# Design review: an antibody Fv against HypA

The target is the bacterial hydrogenase maturation factor HypA: MHEYAVTKGLIAIAVEEARKAGASKITLIRLVIGDLSTVIDESVQMYFDMLSEGTVAHGSKLEFRRVSARFHCKDCGIEFEKPKIGFDCPKCGKMGMLTDSGKEFYIESMEIE

The starting Fv, with heavy chain (HC) and light chain (LC) each numbered sequentially: VH: QVQLVQSGAEVKKPGSSVKVSCKASGGSISTFGISWVRQAPGQGLEWMGWIFAVFGSTNYAQKFQGRVIITADESSNTAYMELNSLKSEDTAVYYCAKMMPFPAKKKTLRLFPVLDIWGQGTMVTVSS VL: DIVLTQTPLSLPVSLGDQASISCRSSQSLVDSDGNTYLHWYLQKPGQSPKLLIYKASNLDSGVPDRFSGSGSGTDFTLKISRVEAEDLGVYFCSQSLRPRTETFGAGTKLELK

Every structure and binding outcome here comes from computation, and none from experiment.

## CDR-H3 and the target's strand

Trial 1 combines HC N59G and HC L111D. In the starting design, the first baseline, HC N59 only grazes target D100 and E104. HC L111 rests on target E17 and I107 and makes a backbone hydrogen bond with E108. Predicted binding is much weaker, and no reliable pose emerges. Aspartate plausibly pays for putting negative charge beside a glutamate and a nonpolar isoleucine, though the glycine may contribute.

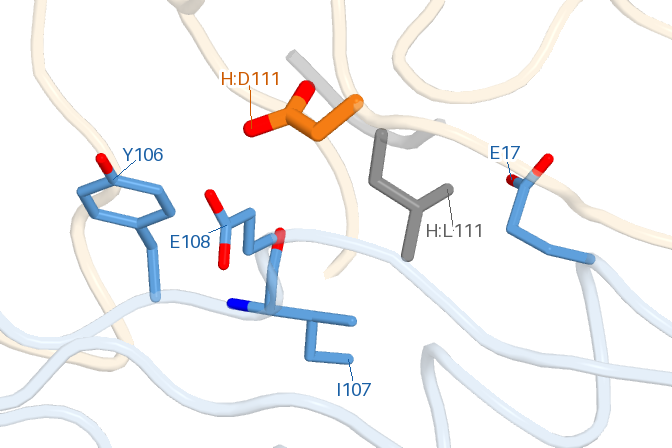
HC L111D near target E17, Y106, I107 and E108, with the old side chain gray, the new one orange and target residues blue. The close-ups each come from a single predicted structure, whose polar contacts are dashed; only those that persist from model to model count as bonds in the text.

Trial 2 pairs HC L109A with LC P99I. HC L109 lies against target E17, A21, M110 and I112, its backbone hydrogen-bonded to that of M110, while LC P99 touches target Y106. Computed binding goes down sharply, leaving the placement uncertain. Alanine probably underfills the space between the target's helix and strand, and losing proline may loosen CDR-L3.

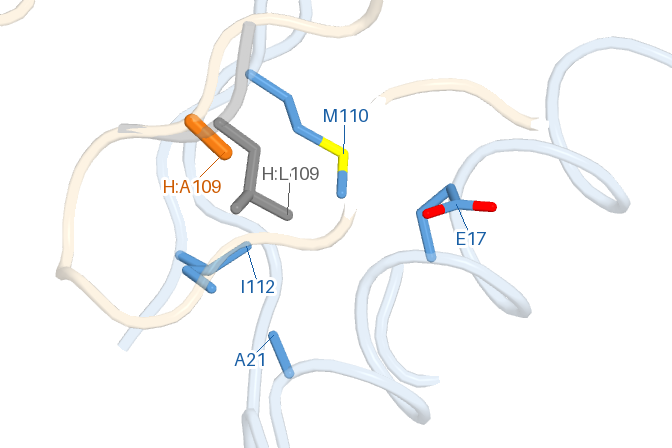
HC L109A with target E17, A21, M110 and I112.

Trial 3 makes the neighboring swaps HC T108R and HC L109R. The threonine contacts and hydrogen-bonds to target E111, and the leucine occupies the patch around M110. The pair is strongly disfavored by the calculation, with no dependable pose. Although acidic residues are nearby, burying arginine in the leucine's largely nonpolar site would likely be costly.

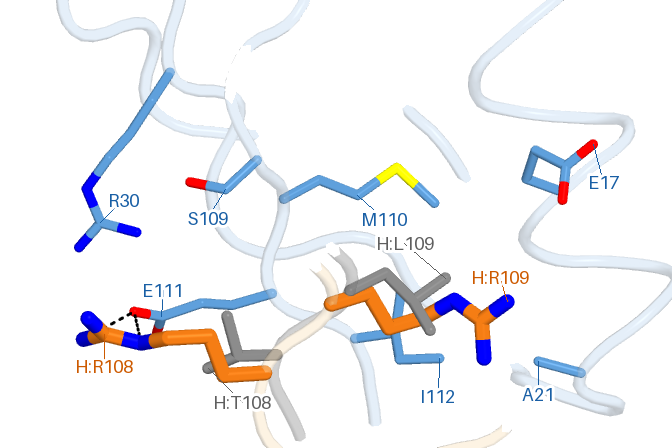
HC L109R and T108R among target E17, A21, M110, E111 and I112.

Trial 4 introduces HC S57I and HC L111H. HC S57, in CDR-H2, sits against target F105 and hydrogen-bonds to its backbone, while HC L111 covers target E17 and I107. The variant is predicted to bind far worse and cannot be placed reliably. Isoleucine lacks serine's hydroxyl, and a polar histidine ring may fit poorly against I107.

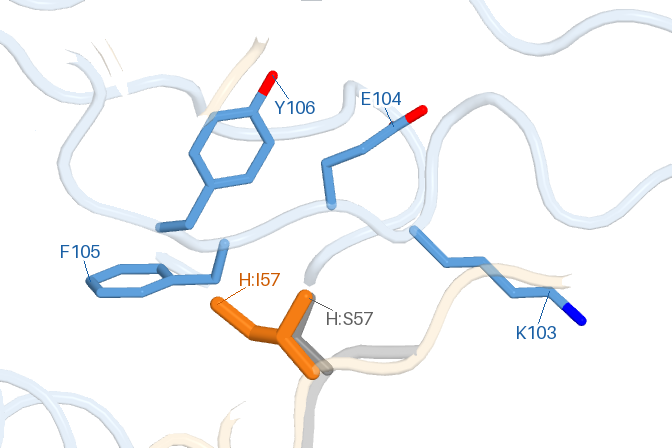
HC S57I, laid onto the earlier design's pose, beside target K103, E104, F105 and Y106.

Trial 5 brings together HC V54S and HC K107Y. The valine contacts target I13, and the lysine both touches I112 and shares a backbone hydrogen bond with it. Predicted binding is weaker, and the pose is unresolved. Serine may give up useful nonpolar contact with the helix, but its effect cannot be separated from the tyrosine's.

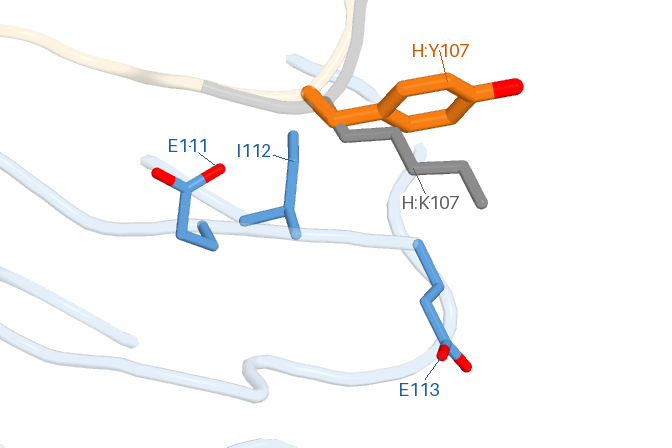
HC K107Y next to target E111, I112 and E113.

Trial 6 tests HC L109F with LC R100L, replacing the leucine over target M110 and an arginine that forms a salt bridge with target D100. Computed binding goes down, and no trustworthy pose is found. Leucine cannot keep that salt bridge, and phenylalanine, though nonpolar, may be too broad for the HC 109 site.

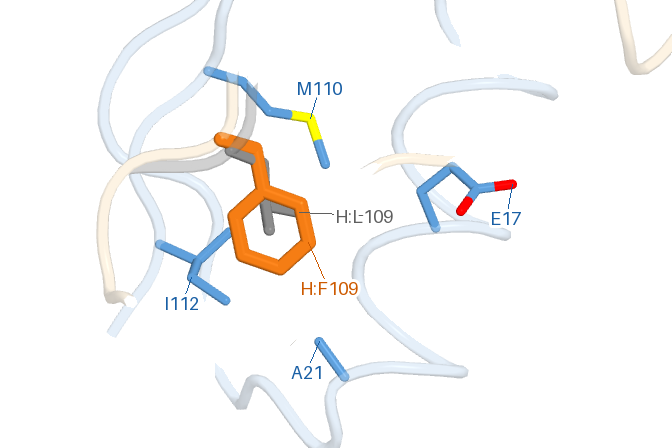
HC L109F with target E17, A21, M110 and I112.

Trial 7 combines HC N59R, at the position skimming target D100 and E104, with HC K107W, at the backbone link to target I112. The calculation disfavors it. The arginine hydrogen-bonds to the D100 backbone and forms a salt bridge with E104, while tryptophan keeps the I112 contacts and reaches E113. HC Q65, however, loses its hydrogen bond to D100. That loss may matter, but the contacts do not clearly explain the result.

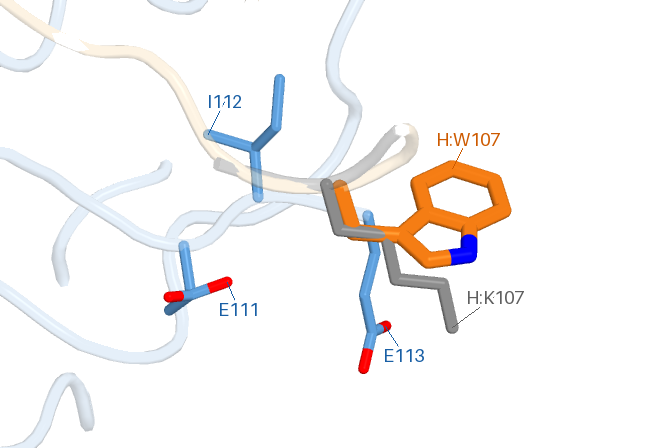
HC K107W beside target E111, I112 and E113.

Trial 8 makes HC L109V and HC L111I, changing the leucines that lie along the target strand from I107 to I112. Predicted binding is much weaker, with no settled pose. Both replacements are hydrophobic but branch closer to the backbone, so shape seems to matter as well as nonpolar character.

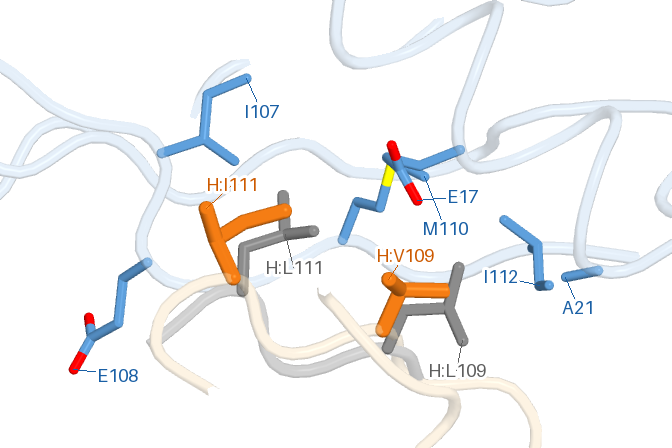
HC L109V and L111I with target E17, A21, I107, E108, M110 and I112.

## CDR-H1, CDR-H2 and the target's helix

Trial 9 pairs HC F55I with HC S57D. HC F55 nestles among target V6, G9, L10, I13, F105 and Y106, and HC S57 bonds to the F105 backbone. Computed binding goes down steeply, and the model finds no convincing placement. Isoleucine probably cannot fill the ring's pocket, while aspartate cannot donate a side-chain hydrogen bond and brings charge near target E104.

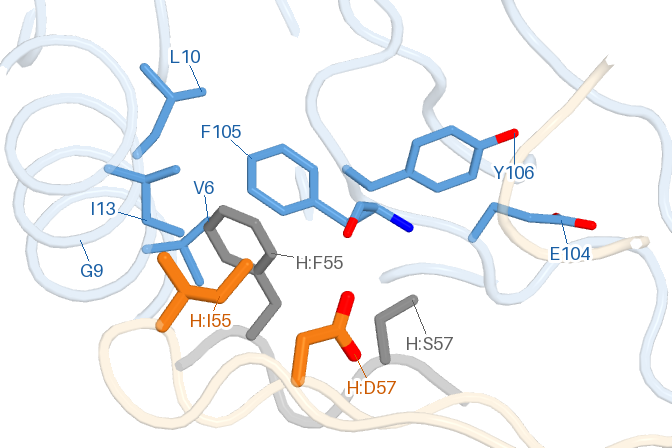
HC F55I and S57D with target V6, G9, L10, I13, E104, F105 and Y106.

Trial 10 introduces HC T31R and HC G56E. The threonine only brushes target I13, E16 and E17, and the glycine has no lasting contact. The variant is predicted to bind better and becomes the baseline, carrying both swaps forward. HC R31 lies against target A12 and forms a salt bridge with E16, while HC E56 makes no persistent contact. A long, positive side chain reaching the acidic helix face is the likelier explanation, though neither swap is tested alone.

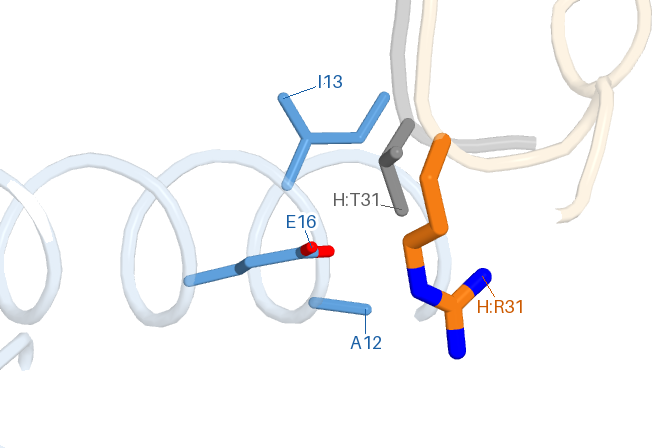
HC T31R with target A12, I13 and E16.

## CDR-H2 and CDR-H3 around D100, Y106 and I112

Trial 11 applies HC T58L and HC K107S to this baseline, where the threonine has no regular target contact and the lysine bonds to target I112 through its backbone. Predicted binding is weaker. Serine preserves that bond and leucine just reaches target D100, but HC F52 loses contact with Y106 and HC F55 with G9. The leucine may unsettle CDR-H2.

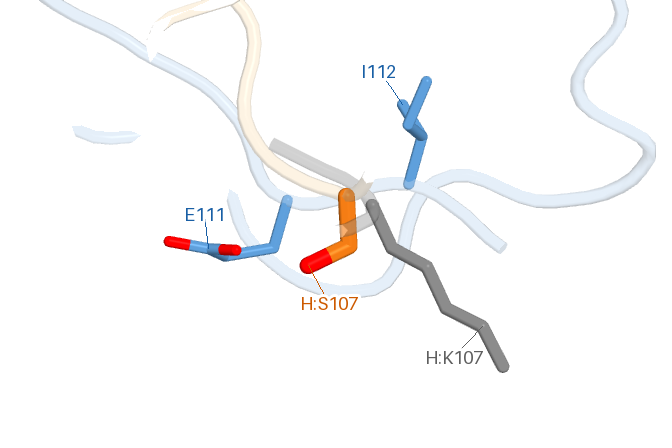
HC K107S beside target E111 and I112.

Trial 12 combines HC F52Y, at a ring resting on target Y106, with HC T58L, at the threonine that stays clear of the target. Computed binding goes down. The tyrosine contacts target I13 instead of Y106, and the leucine grazes D100 and E104. In CDR-H3, HC L111 trades target I107 for Y106, and HC F102 picks up E17 and I107. This rearrangement apparently fails to replace the original packing.

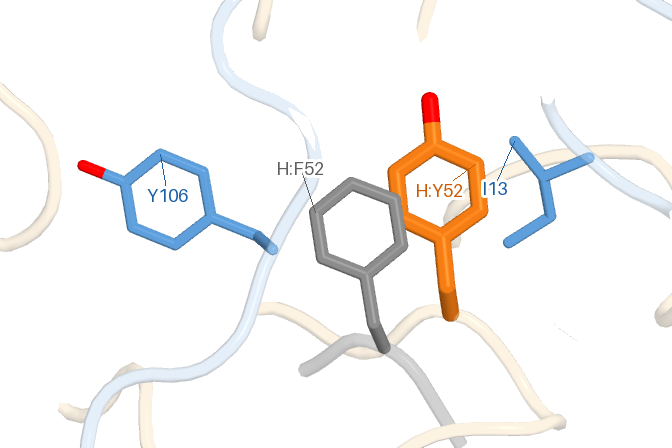
HC F52Y with target I13 and Y106.

Trial 13 makes HC A104L and HC K106G in CDR-H3. The alanine has no sustained target contact, and the lysine only skims target E111. The pair is favored by the calculation, and both swaps join the baseline. Neither new residue holds a contact with the target, and HC L109 loses its contact with E17, so the contacts do not explain the gain. Glycine might let the loop turn more easily.

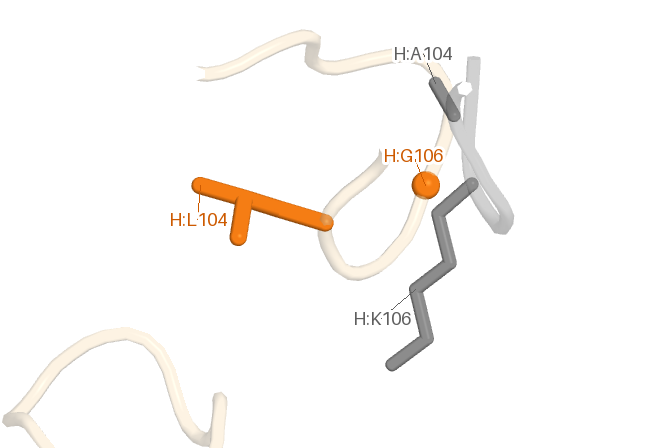
Close-up of HC K106G and A104L, with no target residue near enough to draw.

Trial 14 applies HC T58L and HC K107S to the updated baseline. Here HC T58 lightly touches target D100, and HC K107 has both packing and a backbone bond with target I112. The variant is predicted to bind far worse. Serine keeps these contacts and adds a hydrogen bond to the I112 backbone, leucine grazes D100 and E104, and HC L109 regains E17. However, HC N59 and Y60 lose the backbone hydrogen bonds they make to D100 in the baseline, and HC R31 stops packing against E16. Those losses plausibly outweigh the gains.

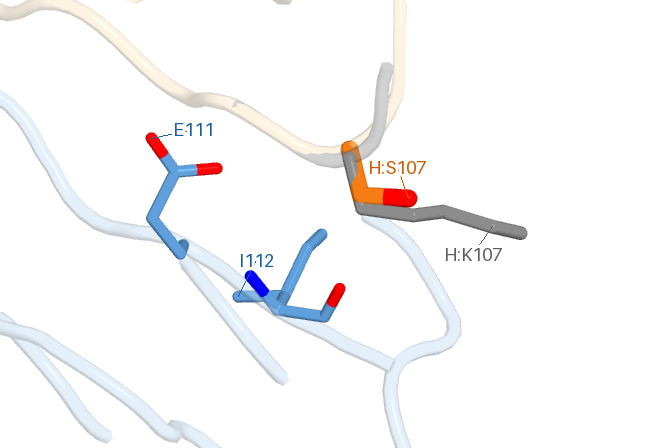
HC K107S with target E111 and I112.

Trial 15 tests HC F52Y and HC T58L on the same baseline, where the old residues rest on target Y106 and brush D100, respectively. Predicted binding is much weaker. The tyrosine leaves Y106 for slight contact with I13, and the leucine presses against D100. The same HC N59, Y60 and R31 contacts disappear as in trial 14. This points to the shared T58L swap, perhaps crowding the adjacent backbone away from D100, although no trial isolates it.

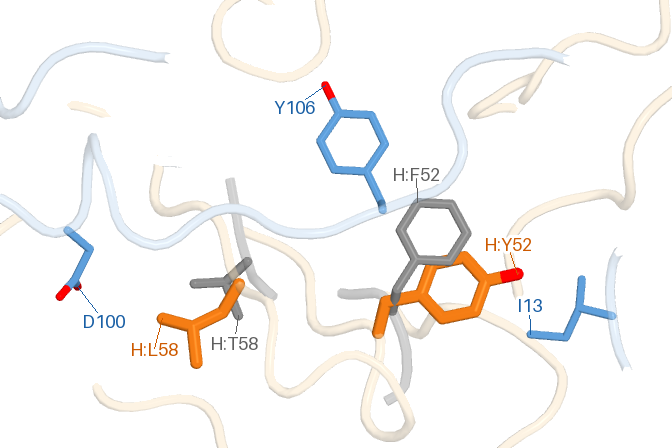
HC F52Y and T58L with target I13, D100 and Y106.

## The resulting interface

The best design is the trial 13 variant, carrying HC T31R, G56E, A104L and K106G: VH: QVQLVQSGAEVKKPGSSVKVSCKASGGSISRFGISWVRQAPGQGLEWMGWIFAVFESTNYAQKFQGRVIITADESSNTAYMELNSLKSEDTAVYYCAKMMPFPLKGKTLRLFPVLDIWGQGTMVTVSS VL: DIVLTQTPLSLPVSLGDQASISCRSSQSLVDSDGNTYLHWYLQKPGQSPKLLIYKASNLDSGVPDRFSGSGSGTDFTLKISRVEAEDLGVYFCSQSLRPRTETFGAGTKLELK

Its predicted binding is much stronger than the starting design's, and its modelled interface is moderately confident.

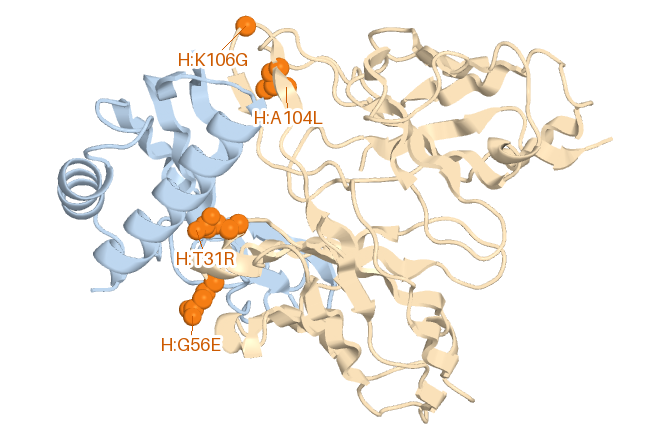
The whole final complex, with the target pale blue, the binder pale orange and side chains that differ from the start as orange spheres.

## What HypA wants from a binder

Because all swaps come in pairs, preferences at single positions are inferences. The predictions favor keeping an aromatic ring at HC 55, in the pocket around target L10, I13 and F105, with HC W50, F52 and F112 against target Y106. Serine at HC 57 supplies a small hydrogen-bond donor for the F105 backbone.

Along the target strand, they favor leucine at HC 109 and 111, covering target A21, I107, M110 and I112. The backbones of HC 107, 109 and 111 pair with target I112, M110 and E108, while HC T108 hydrogen-bonds to E111.

Positive charge appears useful in specific places, with HC R31 meeting target E16 and LC R100 meeting E79 and D100, despite nearby target R70. The backbones of HC N59 and Y60 also hold D100.

The predictions argue against changing the size, branching or polarity of the CDR-H3 leucines, replacing HC K107 or the CDR-H2 phenylalanines, and placing leucine at HC 58. They favor changes at lightly engaged positions, as with HC 31, 56, 104 and 106, provided the aromatic packing and backbone hydrogen bonds survive.